Minibinder variants against a DUF2383 domain-containing protein from Eubacteriales

Target sequence: MEQNCNVALLNEIYQNSKMGIDAIDTVSKKVDDRQLKSDLTTQSEQYSQFASQARQELAQRGTAPIDNGPLSKASLWSSIQFNTLIDSTPSHIAEMMINGSTMGIVQMTKQVREHSDIDDPVRNMASRLIRQEQDNIERMKQYL

Starting binder sequence: DEEFLEYMAEFFQQFRQMLAALEEKSGENNEEENREALERLRRQLESAIRVVDRREKKGGDSEIIKEIRSILEELLDFLMEAEEEEEEQ

Modelled complex:
Amino acid sequence: MEQNCNVALLNEIYQNSKMGIDAIDTVSKKVDDRQLKSDLTTQSEQYSQFASQARQELAQRGTAPIDNGPLSKASLWSSIQFNTLIDSTPSHIAEMMINGSTMGIVQMTKQVREHSDIDDPVRNMASRLIRQEQDNIERMKQYL
Amino acid sequence: DEEFLEYMAEFFQQFRQMLAALEEKSGENNEEENREALERLRRQLESAIRVVDRREKKGGDSEIIKEIRSILEELLDFLMEAEEEEEEQ
């Protein structure tokens, strides 16, 4: 259904944004560098804005957001815990964030292309999230 | 220690890929296929825990090994919760 395509993409925006928040919450506990911590806080606030906008758009369409499943949350948490246990330098943390943002861009781009009947507000929101992830990658590169 | 950490790195990478594949296909799979996939994931996690147990007995850096074990055990708890939810449906 056409409503399912918009709802599906909005939930993808919501879920990707919440995943970003969770990742930053987990990794920030391992960050001592003041500038990196500040950049991560800014990124988390940006993800929160996208999650809120997606939730509002879903609500206007009569639906509640679908949160990430427990397996996805556990997978993200454990991956971050293990990788920061091995190496918690700003360079490694930035690399992890870049990889996550890249995966998010790929996933979102595929979802937009797979759903041809997407309303302009939803398509614009996905495009803004993709652009924000690209900016986040450039910001993280300074720590490499 | 390097071989052990490489094994664990490969395990977490493969495990994450398997979880992503299951979540992507869960709507297309019937209940039996999802249950079998969850059981495979659980067995792999239990096998990894056994590897950690053997490494711990050989006297490696116990702090890092204990941290890795804690991560694996928390993952197992999450997986067992997911199995219970699947069985209730």

All structures and outcomes described here are computed predictions, and none has been checked by experiment.

Variant 1. With E74I and L75F together, the binder was predicted to bind far more weakly than the starting design. In binder helix 3, E74 had rested on target W77, and L75 on target A74 and S78. The variant could not be placed reliably on the target, so the contacts offered no explanation, and neither mutation could be singled out.

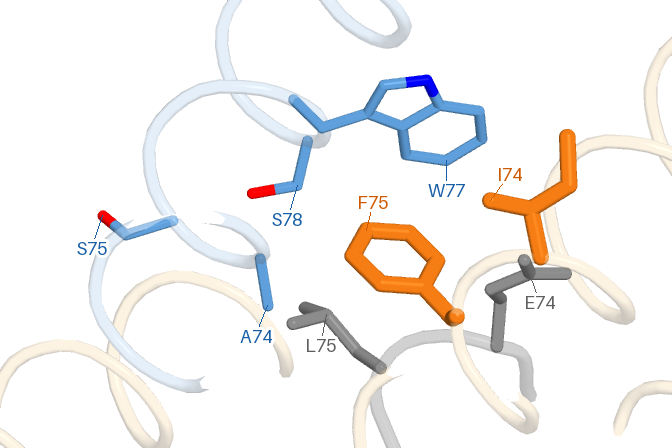
Binder mutations L75F and E74I beside target A74, S75, W77 and S78, with old side chains gray, new ones orange and target residues blue. Only one of the repeated predictions is pictured each time, with dashes for its possible hydrogen bonds; the text follows the consensus of the predictions, so the two can differ.

Variant 2. If F12M and I71V were made, binding would probably be compromised. In binder helix 1, M12 kept the phenylalanine's contact with target F82 but lost target S78. In helix 3, V71 stayed on target Q81 and reached W77, but left S78 and F82. Smaller side chains may have covered this patch less well, although their separate effects were unknown.

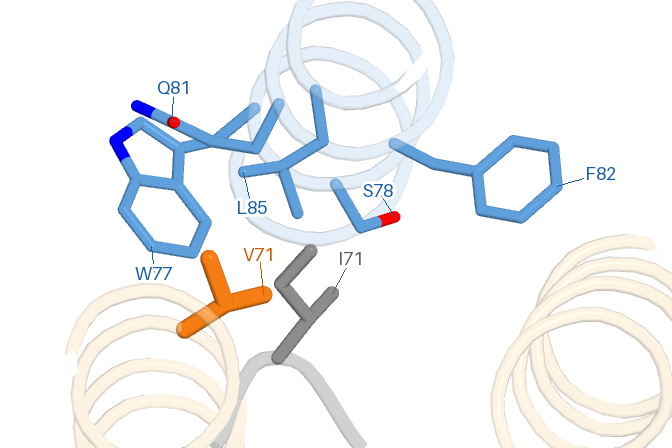
Binder I71V with target W77, S78, Q81, F82 and L85.

Variant 3. Under E74R, predicted binding was essentially unaffected. Arginine lay against target W77 as glutamate had, while binder I71 lost touch with target F82. The tolerated charge reversal suggested that the sign of the charge mattered little here.

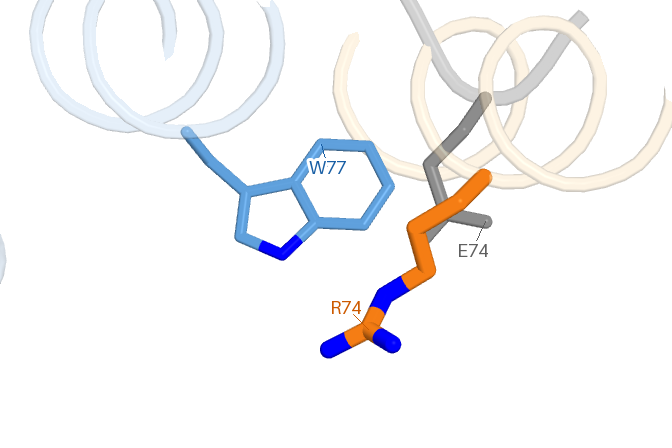
Binder E74R with target W77.

Variant 4. For R16L, the computed verdict was neutral. R16 in binder helix 1 had only grazed target S75, L76, S79 and M103, whereas leucine settled against target S78 and S79. Binder E67 gained a salt bridge to target K30, but binder M8 and I68 left target F82, and binder E23 lost its hydrogen bond to the backbone of target S72. Gains and losses may have cancelled.

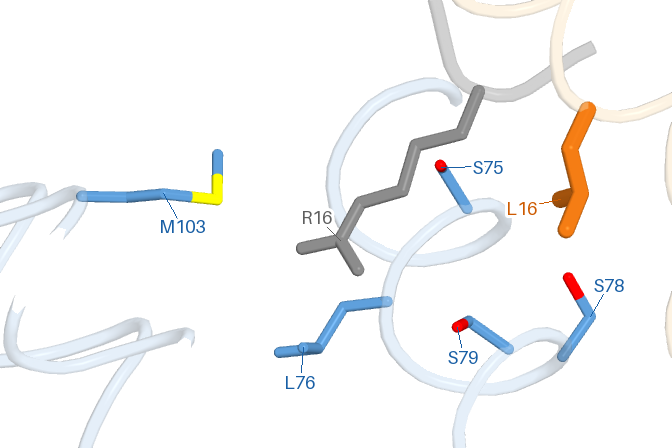
Binder R16L with target S75, L76, S78, S79 and M103.

Variant 5. Relative to the current lead, still the starting design, F78Y made the modelled interaction neither stronger nor weaker. Either ring at this helix 3 position sat on target A74, and binder I64 picked up target L85. The added hydroxyl appeared to be accommodated without finding a partner.

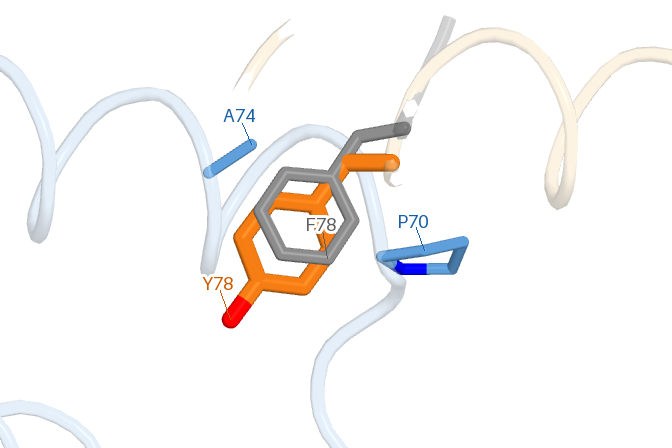
Binder F78Y with target P70 and A74.

Variant 6. Judged against the current lead, the L19W and E85W variant had a looser predicted hold. W19 in binder helix 1 kept the leucine's contacts with target L71 and S75 and added A74. Binder E85 in helix 3 had brushed target P70, but W85 found no lasting contact, and binder I71 left target F82. The added bulk may have disturbed the fit, though either tryptophan could have been responsible.

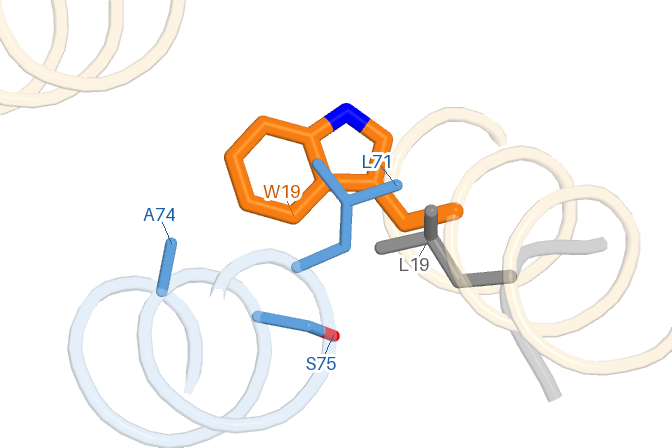
Binder L19W with target L71, A74 and S75.

Variant 7. The M8F and E67S variant was predicted to bind about as well as the current lead. Binder position 8 in helix 1 stayed on target F82, and position 67 in helix 3 stayed on target L85. The unchanged partners suggested some latitude in side-chain size at these positions.

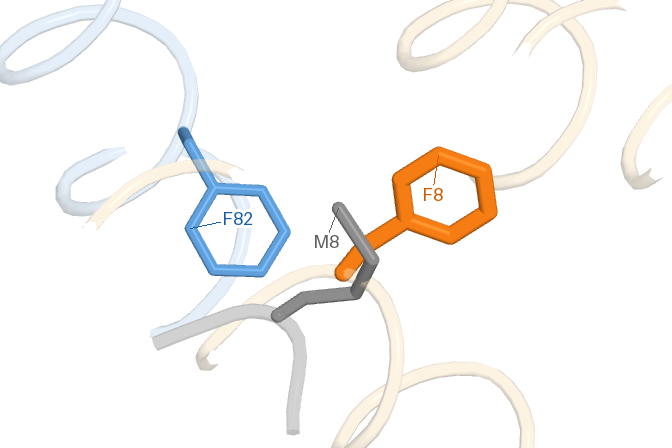
Binder M8F with target F82.

Variant 8. Making R16Q and I68F would probably improve binding, and this variant became the current lead. Where binder R16 had scarcely reached the target, Q16 hydrogen-bonded to target S75 and S78. An amide can both donate and accept hydrogen bonds, which suits serine hydroxyls. In binder helix 3, I68 had touched target F82, but F68 had no consistent partner. Binder M8 gained target L85, while binder A9 and I71 left target F82. The new hydrogen bonds were a plausible explanation, but neither mutation was tried alone.

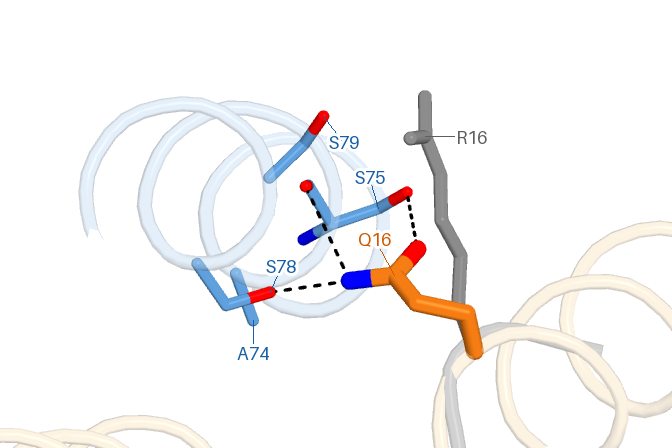
Binder R16Q with target A74, S75, S78 and S79, with the old binder superimposed on the new pose.

Variant 9. Under F12H, predicted binding was better, and the mutation joined R16Q and I68F in the current lead. Binder F12 had by then been touching target S78, S79 and F82, and histidine kept S79 and F82. Binder F11, F68 and I71 all came onto target F82 as binder M8 left it. A smaller, polar ring may have suited the serines while letting its neighbours close around the target's phenylalanine.

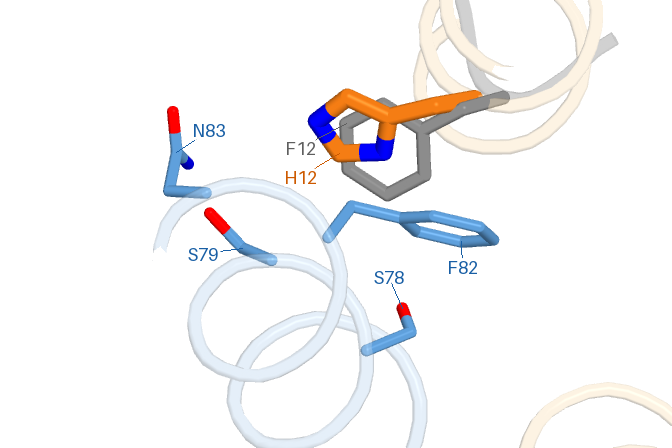
Binder F12H with target S78, S79, F82 and N83.

Variant 10. L19M came out neutral in the predictions. Binder residue 19 stayed on target S75 but exchanged target L71 for A74. A flexible hydrophobic side chain of similar size seemed to fill the space equally well.

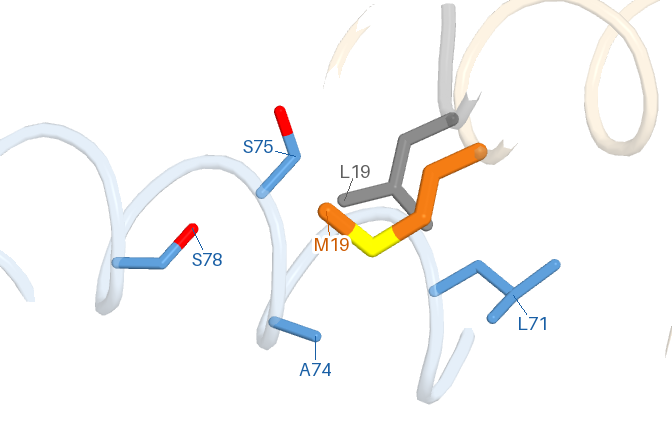
Binder L19M with target L71, A74, S75 and S78.

Variant 11. Relative to the current lead, E74Y weakened the modelled interaction. Tyrosine still lay on target W77, but binder F78 shifted from target K73 and W77 toward P70 and L71. Binder Q16 also lost its hydrogen bond to the backbone of target S75. A rigid ring at binder position 74 may have crowded F78, one helical turn away.

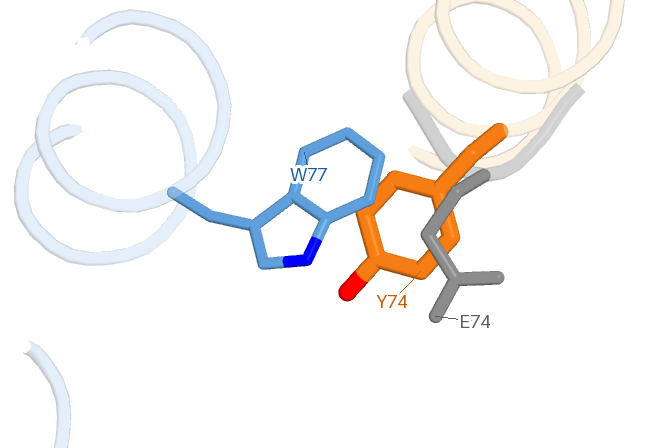
Binder E74Y with target W77.

Variant 12. The F78L variant's predicted hold on the target was looser than the current lead's. Binder F78 had spanned target K73, A74 and W77, whereas leucine reached only A74. Further along helix 3, binder E81 left target P70 and binder A82 left target L71, and binder Q16 lost its bond to the target S75 backbone. Since tyrosine had been tolerated earlier, this position seemed to need the breadth of an aromatic ring.

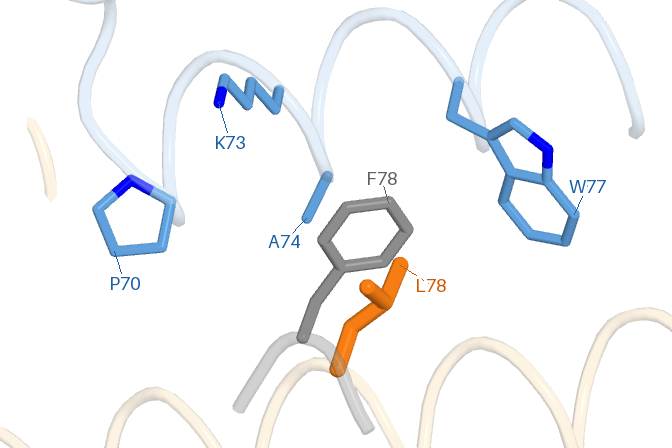
Binder F78L with target P70, K73, A74 and W77.

Variant 13. With F11L and L22G, both in binder helix 1, predicted binding was much weaker than for the current lead. L11 lost the phenylalanine's contact with target F82, and G22 hardly reached target L71, where leucine had packed. Binder I71, F78 and E81 also lost contacts. Removing the ring could have loosened the packing around target F82, and glycine could have destabilized the helix, but the two effects were not separated.

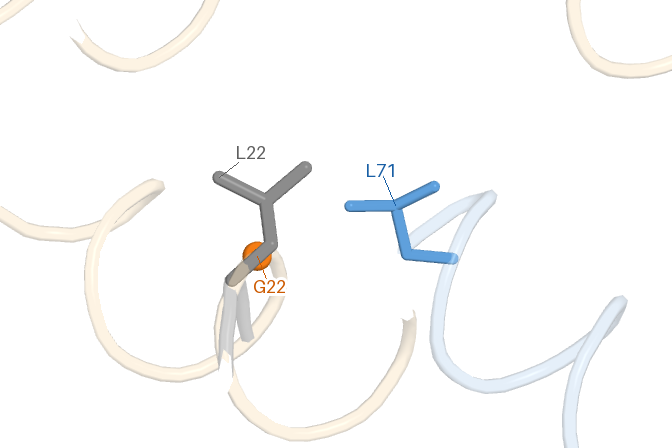
Binder L22G with target L71.

Variant 14. If E74F were made, binding would probably be severely compromised. Phenylalanine kept the contact with target W77, but binder F78 again left target K73 and W77, and binder M8 left target L85. The resemblance to E74Y supported the idea that a ring here displaced F78, although the contacts did not explain why the penalty was larger.

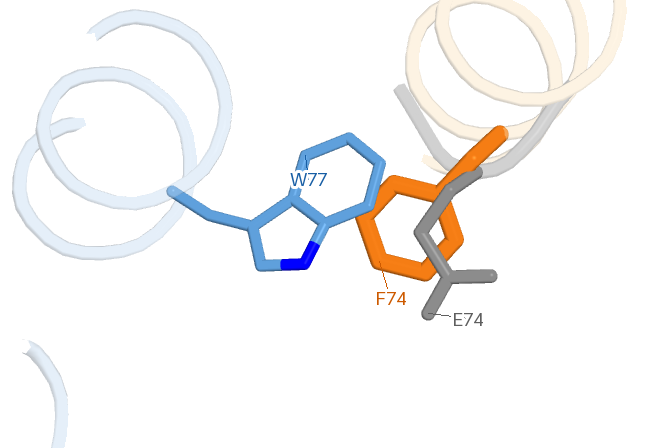
Binder E74F with target W77.

Variant 15. Under E74R, now made on the current lead, predicted binding was again about the same. Arginine took over the contact with target W77, and nothing changed elsewhere. Like glutamate, it could presumably lay its flexible stem on the tryptophan and leave its charged end in solvent.

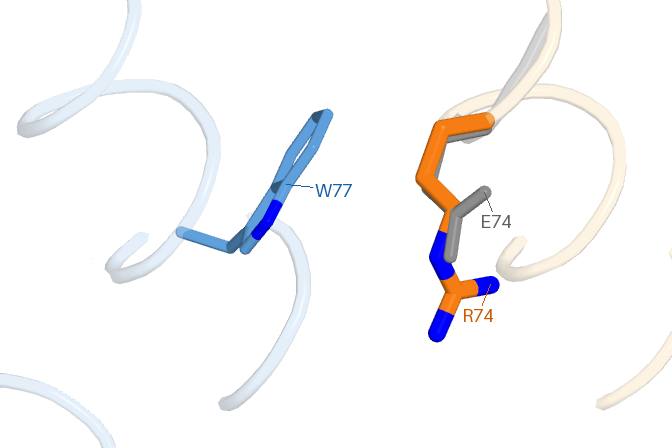
Binder E74R with target W77.

Variant 16. For L22A, the computed verdict was a gain, and the mutation was kept. Alanine only skimmed target L71, where the leucine had packed, but L41 in binder helix 2 now reached that residue. Trimming the side chain may have let target L71 nestle between the binder's helices. Unlike glycine, alanine also favors a helix, although the earlier L22G result was confounded by F11L.

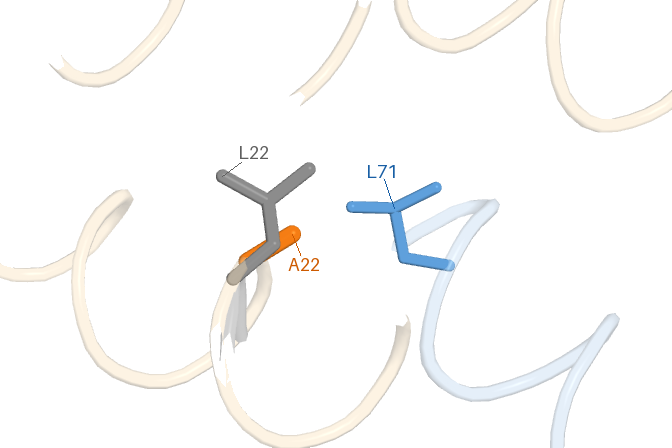
Binder L22A with target L71.

The best design overall carried F12H, R16Q, L22A and I68F. It had a confidently modelled interface and was predicted to bind far better than the starting design.

Final binder sequence: DEEFLEYMAEFHQQFQQMLAAAEEKSGENNEEENREALERLRRQLESAIRVVDRREKKGGDSEIIKEFRSILEELLDFLMEAEEEEEEQ

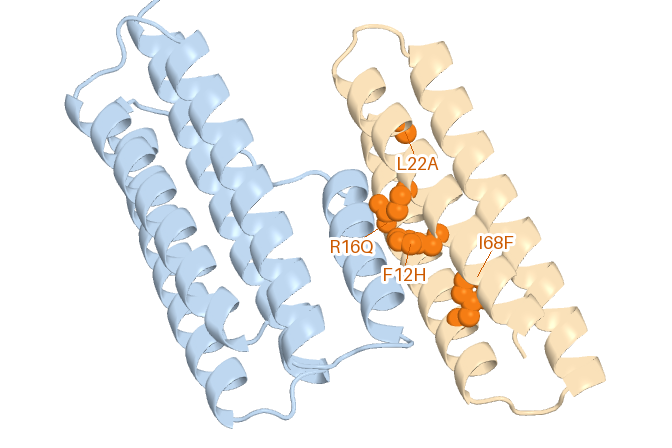
The final complex, with the target pale blue, the binder pale orange and the side chains that differ from the start as orange spheres.

The predictions favored a binder that covered the target's helical stretch from P70 to L85 with hydrophobic packing at both ends and polar groups facing the serines. At one end, binder F11, H12, F68 and I71 surrounded target F82, while binder M8, I64 and E67 met target L85. At the other, binder L19, L38, L41 and A82 enclosed target L71, and binder E81, A82 and E85 lay against target P70. Binder Q16 hydrogen-bonded to target S75 and S78, and binder E23 to target S72. Binder L75 and F78 covered target A74, with F78 also reaching K73 and W77.

On the binder, the favored side chains were a small polar ring at 12, alanine at 22, leucine or methionine at 19, an aromatic ring at 78, and a flexible charged residue of either sign at 74. Glutamine at 16 and phenylalanine at 68 were supported only as a pair. The predictions argued against aromatic residues at 74 and leucine at 78. They also disfavored E74I with L75F, F12M with I71V, L19W with E85W, and F11L with L22G, without showing which member of each pair carried the cost.